Designing a nanobody against a DUF3227 domain-containing protein

The target is a DUF3227 domain-containing protein from a Candidatus Bathyarchaeota archaeon, with this sequence: MKEEFEAIFEEAVDKGLSIIGSVSKEVILHFMSENYGVKKGSMGSDPSRIHEALMGILGDGARFAEKCILSALCELTGLEPITVKDKGFVEAIREIRRIYEEKRSRSPGI

The starting nanobody, numbered sequentially along its chain, is: EVQLVESGGGVVQPGGSLRLSCVASRIIVRSNLMAWYRQTPGNQRDWLATINTGGSTNYADSVKGRFTVSRDNAKNTVYLQMNSLRPEDTALYYCRDIKGDYWGQGTLVTVSS

A model of the two together, with the target as the first chain:
């Protein structure tokens, strides 16, 4: 059951990892799939597993990758990056999702 | 301030096809995540499909395999090709610029036997 936010988050993962480099993105996505079961089509449903995968693949570099992903997510949703300053990766995504879905449930100016 | 205008709605029989269009007043289709939604009375607007700047797409399970989203950047237009339509697809269909949170007024699709 793919939900709207999960599709947006999956796009943010792709866009954020592309900032690191296209070859690096392909390698990271390969190991996320093969070693952590994080696959296109379903990766948006489990931010904790993405965090674990990035830590396992990139070690200390995972923080930069996660910042790139969060920056991309804010840009795609039109949210300010300050929204999630000082939050961990999973907590930041949960907060962005909450704000996004709350905004989606309101009438757009009726 | 972006204006989005949906068109192409109408009345079709079950199993029929329609192609919806969404034209934006500013050049945003190549640069923003664009999406389609539908709404039935008393319900929230349900997400159907998203298309990104690179042309990658995602679909809700309810329409995957039947609906196809595409775009024409030169015309600043997003399309929704709807095939194998069912009575439960009857709804008001909206396009949206996700980043800007701009919505069109919607186009009505009625699927009746």
């Amino acid at each position: 059951m793919k939900e709207e936010f999960e599709a947006i988050f999956e796009e943010a993962v792709d866009k954020g990892l592309s900032i690191i480099g296209s070859v690096s993105k392909e390698v990271i996505l390969h190991f996320m799939s093969e070693n952590y079961g994080v696959k296109k089509g379903s990766m948006g449903s489990d931010p904790s597993r993405i965090h674990e995968a990035l830590m396992g693949i990139l070690g200390d570099g995972a923080r930069f990758a996660e910042k790139c992903i969060l920056s991309a997510l804010c840009e795609l949703t039109g949210l300010e990056p300050i929204t999630v300053k000082d939050k961990g990766f999973v907590e930041a995504i949960r907060e962005i999702r909450r704000i996004y879905e709350e905004k989606r449930s309101r009438s757009p100016g009726i | 301030e972006v204006q989005l205008v949906e068109s192409g709605g109408g009345v079709v029989q079950p199993g029929g096809s329609l192609r919806l269009s969404c034209v934006a007043s500013r050049i945003i289709v190549r640069s923003n995540l664009m999406a389609w939604y539908r709404q039935t009375p008393g319900n929230q607007r349900d997400w159907l499909a998203t298309i990104n700047t690179g042309g990658s797409t995602n679909y809700a399970d309810s329409v995957k395999g039947r609906f196809t989203v595409s775009r024409d950047n030169a015309k600043n237009t997003v399309y929704l090709q709807m095939n194998s339509l069912r009575p439960e697809d009857t709804a008001l269909y909206y396009c949206r610029d996700i980043k800007g949170d701009y919505w069109g007024q919607g186009t009505l699709v009625t699927v009746s036997s």

Every structure and effect described here comes from computational prediction, and none has been measured.

The first step changes Arg96 to Leu in CDR3, and for this binder the edit is predicted to hinder binding severely. Arg96 forms a salt bridge with the target's Glu4, hydrogen bonds to its Tyr100 and lies against its Arg104, despite their shared charge. With leucine, the binder cannot be placed reliably on the target. Leucine has neither a charge nor a side-chain hydrogen bond donor, which probably explains the loss.

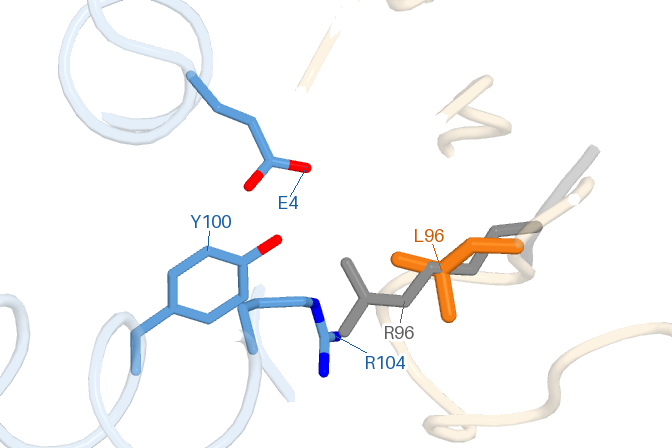
Arg96 to Leu near Glu4, Tyr100 and Arg104, with the old side chain gray, the new one orange and target residues blue. Dashes in these pictures mark polar contacts in a single prediction; the text follows the consensus of the predictions, so the two can differ.

Next comes Lys99 to Arg, also in CDR3, and this variant's predicted binding parallels the running best, still the starting design. The lysine only grazes the target from Glu75 to Gly78. Arginine packs against Glu75 and forms a salt bridge with it, while elsewhere the binder's Ile98 loses its packing on the target's Tyr100. A new salt bridge need not bring a net gain, and Lys99 stays.

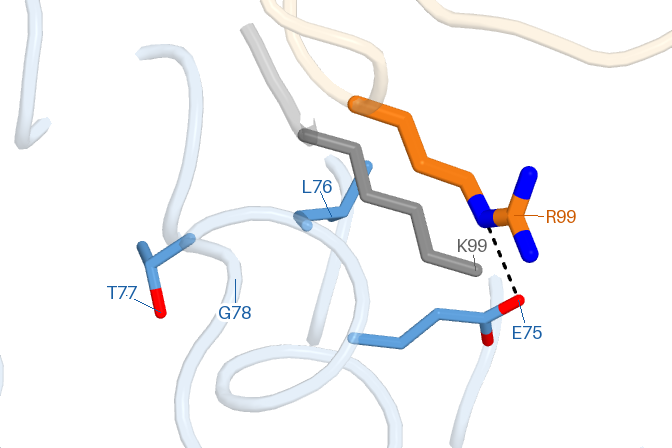
Lys99 to Arg beside target residues Glu75 to Gly78.

With Ile98 to Gln in CDR3, predicted binding is sharply down. Isoleucine packs against the target's Ile8 and Tyr100, and glutamine yields no dependable model of the complex. A polar amide is presumably a poor substitute for a branched hydrocarbon between these largely nonpolar neighbors.

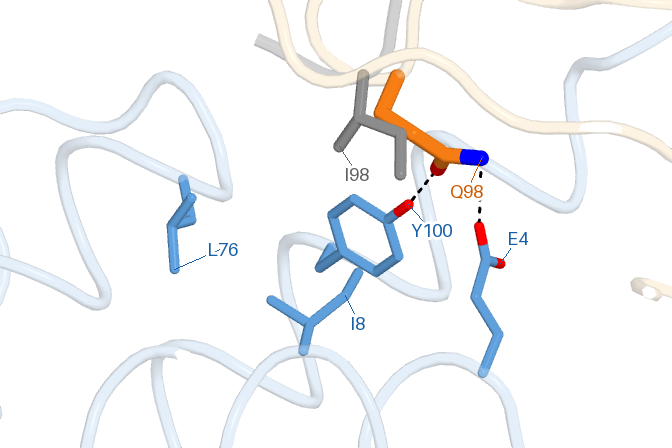
Ile98 to Gln among the target's Glu4, Ile8, Leu76 and Tyr100.

Arg96 to Trp is expected to hinder binding greatly. The links to the target's Glu4 and Tyr100 give way to an uncertain binding arrangement. Tryptophan is large and can donate a hydrogen bond, but it is rigid and neutral, so bulk evidently does not replace arginine's flexible reach and charge.

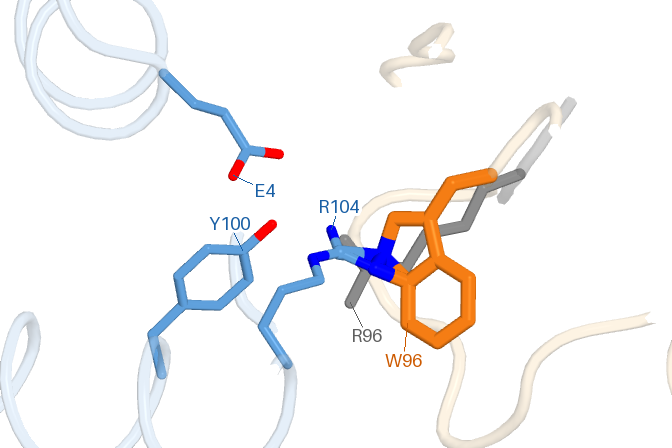
Arg96 to Trp with the target's Glu4, Tyr100 and Arg104.

The Lys99 to Asn variant roughly matches the running best in modelled binding. Like lysine, asparagine only brushes the target, here at Lys15, Glu75 and Leu76. Removing the positive charge costs nothing apparent, which suggests that this position bears little load. The edit is not kept.

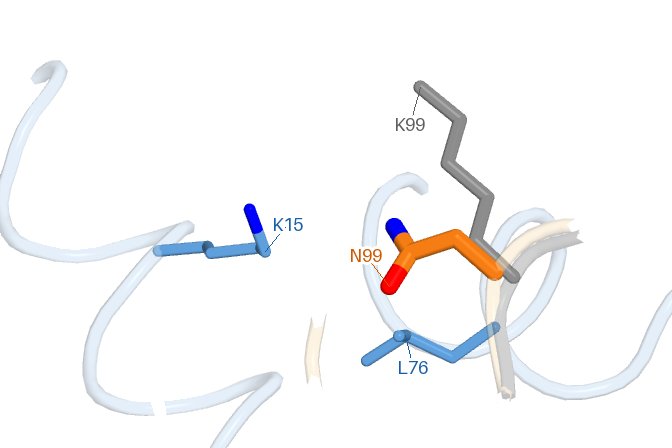
Lys99 to Asn near the target's Lys15 and Leu76, with the old binder laid onto the new pose.

Ile98 to Leu sends predicted binding far down. In place of isoleucine's packing on the target's Ile8 and Tyr100, there is again no trustworthy placement. The two side chains are isomers, differing only in where they branch. Hydrophobicity alone therefore seems insufficient, and shape probably matters, either for the fit to the target or for the conformation of the loop.

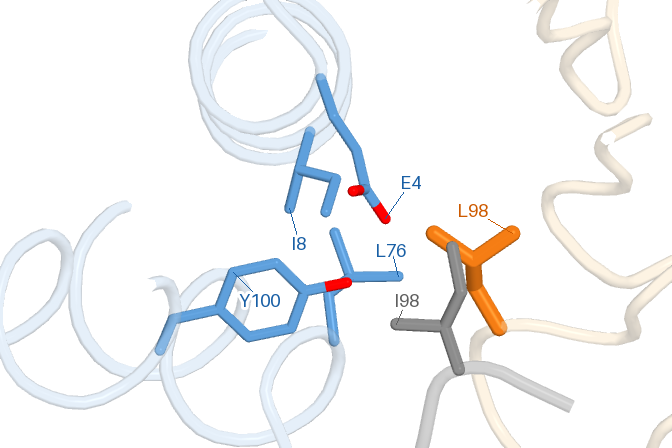
Ile98 to Leu among the target's Glu4, Ile8, Leu76 and Tyr100.

In CDR2, Asn52 to Leu is predicted to hinder binding. Asparagine both packs on and hydrogen bonds to the target's Glu11, whereas leucine can only pack, against Glu10 and Glu11. The binder shifts, its Thr53 picks up hydrogen bonding to Glu11, and its Leu33 comes away from the target's Leu76. This acidic surface appears to prefer a polar partner at position 52.

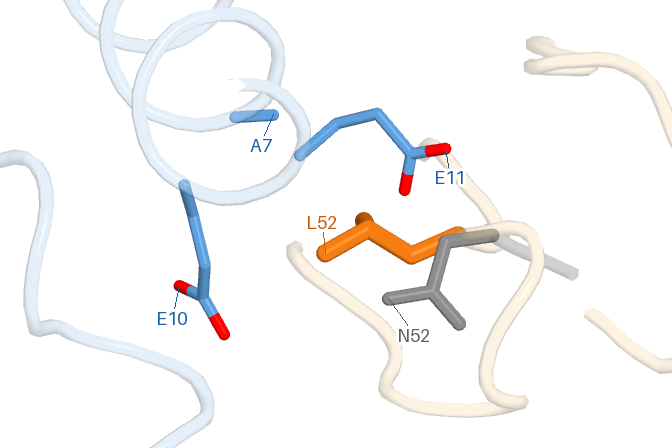
Asn52 to Leu by the target's Ala7, Glu10 and Glu11, with the old binder laid onto the new pose.

The Ser56 to Arg variant, also edited in CDR2, outperforms the running best in predicted binding. Serine makes no lasting contact. Arginine reaches the target's Glu10, Glu11 and Asp14, forming salt bridges with them and packing on Asp14. In this design, pairing with the acidic patch seems to outweigh the nearby positive charge of the target's Lys40. The variant becomes the running best.

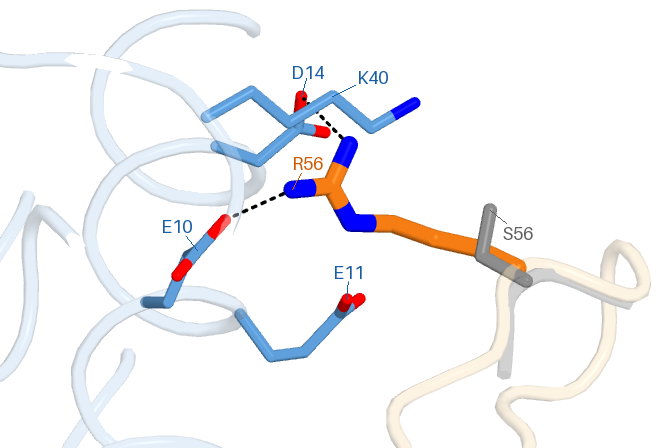
Ser56 to Arg with the target's Glu10, Glu11, Asp14 and Lys40.

Arg96 to Gly brings a steep drop in computed binding. Having no side chain, glycine gives up the salt bridge to the target's Glu4 and the hydrogen bond to its Tyr100. It also removes the like charge beside the target's Arg104, but any relief from that repulsion is apparently worth much less than the lost bonds.

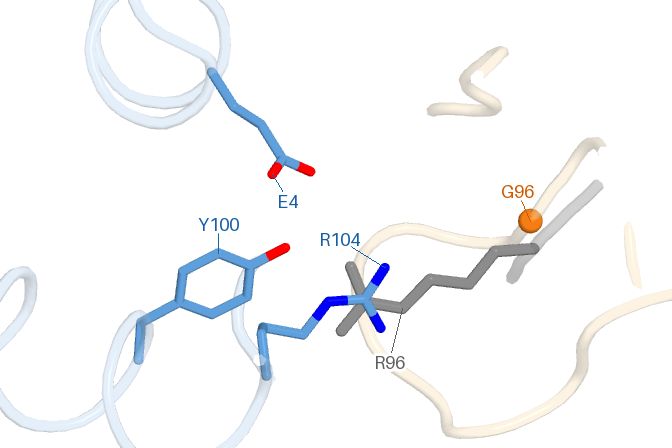
Arg96 to Gly with the target's Glu4, Tyr100 and Arg104.

Thr50 to Ser and Arg56 to Lys, made together in CDR2, are predicted to hinder binding badly. Thr50 lightly touches the target's Ala7, and serine loses even that. Lys56 keeps the salt bridge to the target's Glu10 but not those to Glu11 and Asp14, and the binder's Leu33 loses packing on the target's Glu11 and Leu76. The damage could come from the missing threonine methyl, from lysine's smaller charged tip, or from both.

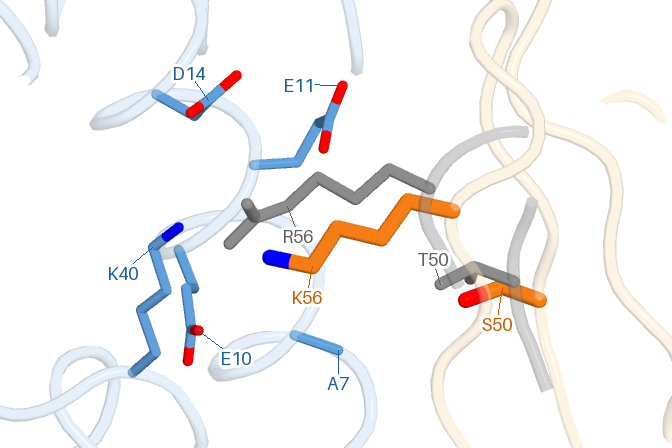
Thr50 to Ser and Arg56 to Lys near the target's Ala7, Glu10, Glu11, Asp14 and Lys40.

The Asn58 to Trp variant, another CDR2 edit, surpasses the running best in modelled binding. Asparagine hydrogen bonds to the target's Lys2 and packs on its Ala7. Tryptophan gives up that hydrogen bond but spreads across Met1, Ala7 and Glu11, and the binder's Trp47 now packs on Met1 too. The broader packing probably drives the gain, even as the binder's Arg56 lets go of Glu11 and Asp14 and settles against Glu10. Trp58 is carried forward.

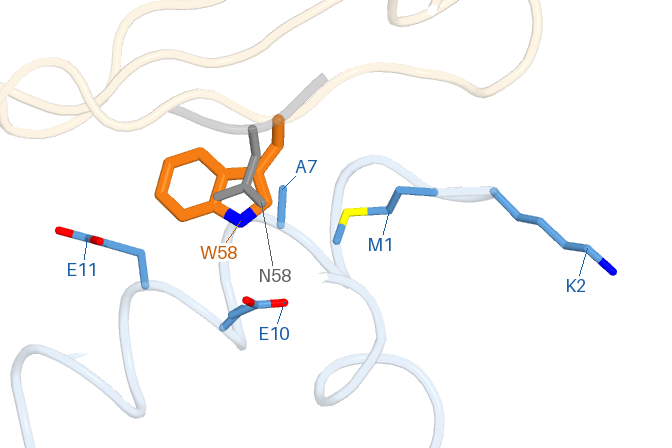
Asn58 to Trp with the target's Met1, Lys2, Ala7, Glu10 and Glu11.

With Ser31 to Leu in CDR1 and Asp101 to Tyr in CDR3, predicted binding is up against the running best. Position 31 has no consistent contact before or after. Asp101 packs only on the target's Lys103, while the tyrosine packs on its Thr77, Tyr100 and Lys103, hydrogen bonds to the backbone of Thr77, and bonds through its own backbone to Ser107. The binder's Trp103 also gains hydrogen bonds to the target's backbone at Arg104, Pro108 and Ile110. The contacts point toward the tyrosine, but this step cannot separate the edits, and both enter the running best.

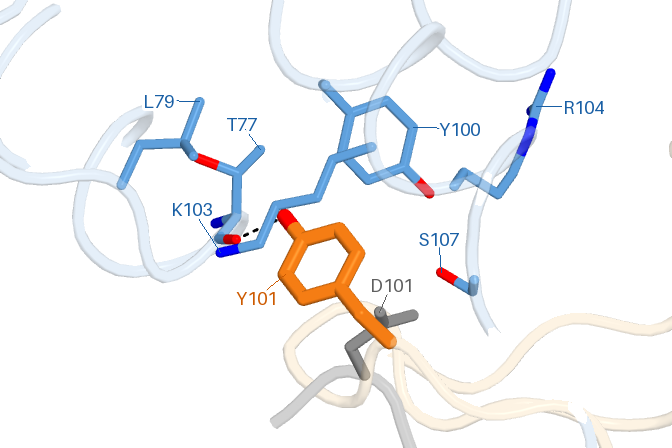
Asp101 to Tyr with the target's Thr77, Leu79, Tyr100, Lys103, Arg104 and Ser107.

Lys99 to Ala is predicted to be binding-neutral. Alanine skims the same target stretch as lysine, Glu75 to Gly78. Taken with the arginine and asparagine variants, this suggests that neither length nor charge matters much here. Lys99 is retained.

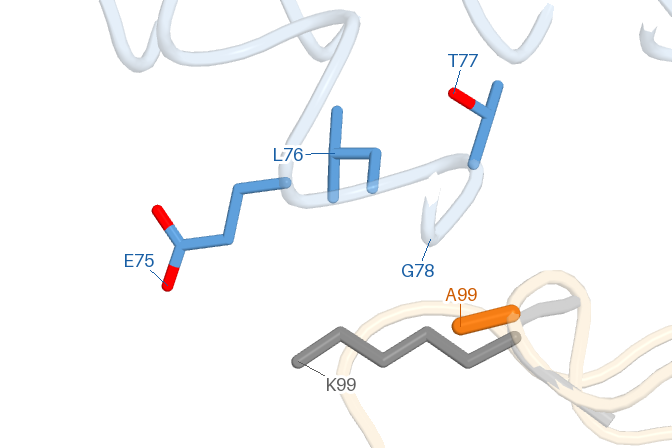
Lys99 to Ala beside target residues Glu75 to Gly78.

The variant combining Asn52 to Val with Ile98 to Glu falls far below the running best in expected binding, and no convincing complex emerges. Valine cannot make asparagine's hydrogen bond to the target's Glu11, and glutamate puts a charge where isoleucine packs on the target's Ile8 and Tyr100. Both positions have proved sensitive separately, so either edit could contribute.

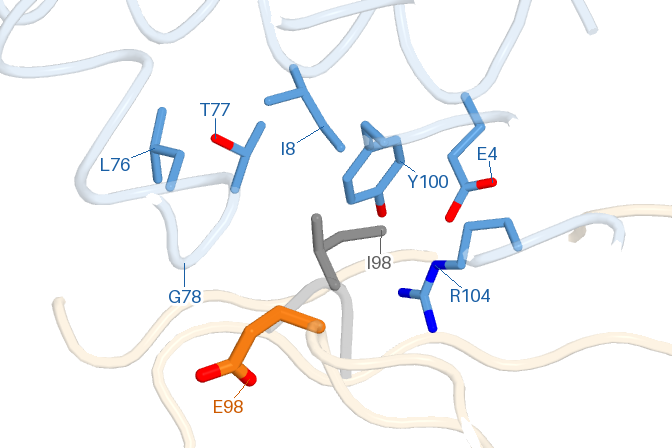
Ile98 to Glu among target residues including Glu4, Ile8, Leu76 and Tyr100.

Arg56 to Asn leaves predicted binding about flat. The packing and salt bridge with the target's Glu10 disappear, and asparagine finds no stable contact, although the binder's Trp58 now hydrogen bonds to Glu10. Arginine helped when it was introduced, but its contacts have since narrowed, and the tryptophan may cover for it. The worth of a residue can depend on its neighbors. The running best keeps Arg56.

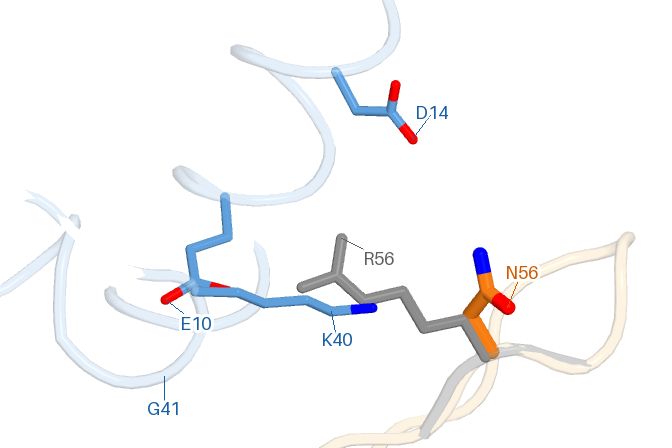
Arg56 to Asn near the target's Glu10, Asp14, Lys40 and Gly41.

Arg96 to Glu is predicted to hinder binding heavily. The reversed charge makes a salt bridge with the target's Arg104, but the bonds to its Glu4 and Tyr100 are gone. The binder's Ile98 also stops packing on Tyr100, and its Tyr101 loses the hydrogen bond to the target's Thr77. Salt bridges are not interchangeable, and the one to Glu4 seems to be what this site needs.

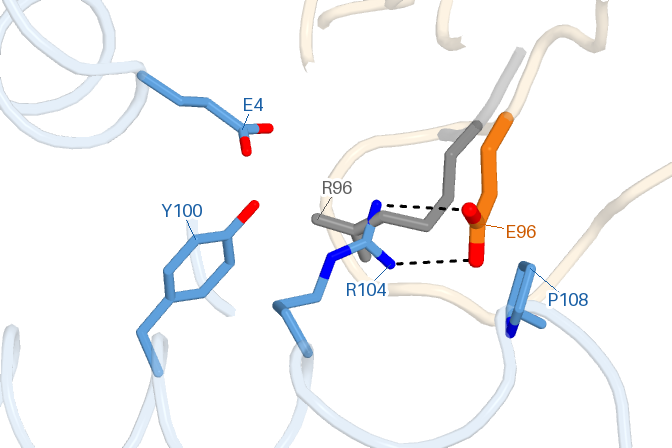
Arg96 to Glu with the target's Glu4, Tyr100, Arg104 and Pro108.

The variant with Arg56 to Glu and Arg96 to Ser greatly underperforms the running best in predicted binding, and its position on the target is unresolved. Glu56 replaces a partner of the target's Glu10 with a like charge, and Ser96 is short and neutral where arginine reached the target's Glu4. Earlier steps suggest that losing Arg96 would suffice, so the cost of Glu56 remains unknown.

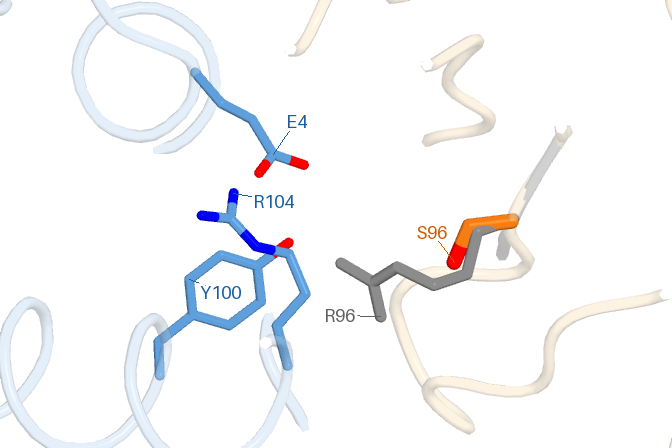
Arg96 to Ser near the target's Glu4, Tyr100 and Arg104, with the variant laid onto the earlier design's pose.

With Tyr101 to Gln, computed binding is down against the running best. Glutamine packs only on the target's Lys103, as aspartate did, losing the packing on Thr77 and Tyr100 and the hydrogen bonds to Thr77 and Ser107. The salt bridge from the binder's Arg96 to the target's Glu4 also lapses. Since Leu31 is still present, this step supports a contribution from the tyrosine itself, and Tyr101 stays.

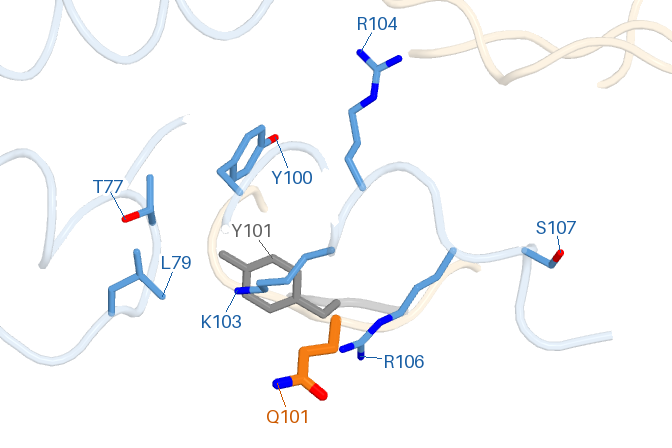
Tyr101 to Gln among target residues including Thr77, Tyr100, Lys103 and Ser107.

The best design overall carries Ser31 to Leu, Ser56 to Arg, Asn58 to Trp and Asp101 to Tyr. It is predicted to bind far better than the start, with a confidently modelled interface, and its sequence is: EVQLVESGGGVVQPGGSLRLSCVASRIIVRLNLMAWYRQTPGNQRDWLATINTGGRTWYADSVKGRFTVSRDNAKNTVYLQMNSLRPEDTALYYCRDIKGYYWGQGTLVTVSS

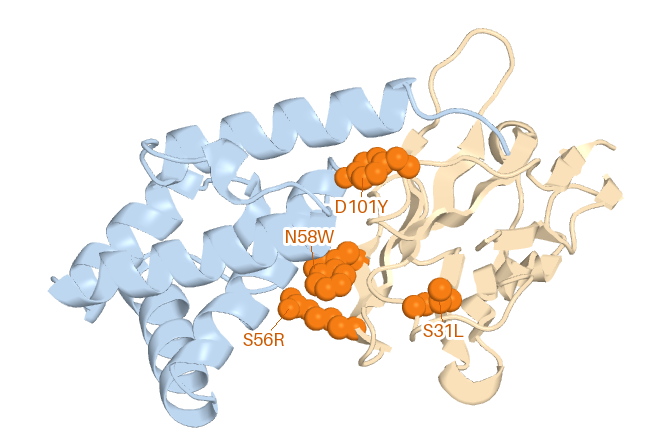
The final complex, with the target pale blue, the binder pale orange and the side chains that differ from the start as orange spheres.

Against this target, the predictions favor a binder anchored by Arg96 and Ile98. Position 96 calls for a long, positive side chain that reaches the target's Glu4 and Tyr100, and position 98 for isoleucine's particular shape against its Ile8 and Tyr100. Around these, the predictions favor a polar Asn52 facing the target's Glu11, a broad Trp58 over its Met1 and Ala7, and Tyr101 against its Thr77, Tyr100 and Lys103. The binder's framework residues Tyr37, Trp47 and Trp103 also make contact, though they were never varied.

Arginine at binder position 56 suits the acidic patch around the target's Glu10 but appears dispensable in the later design. Position 99 tolerates every replacement tried, and Leu31 has no demonstrated role. The predictions argue against replacing Arg96 with neutral or acidic residues, exchanging Ile98 even for leucine, making position 52 hydrophobic, trading Tyr101 for glutamine, or pairing Ser50 with Lys56.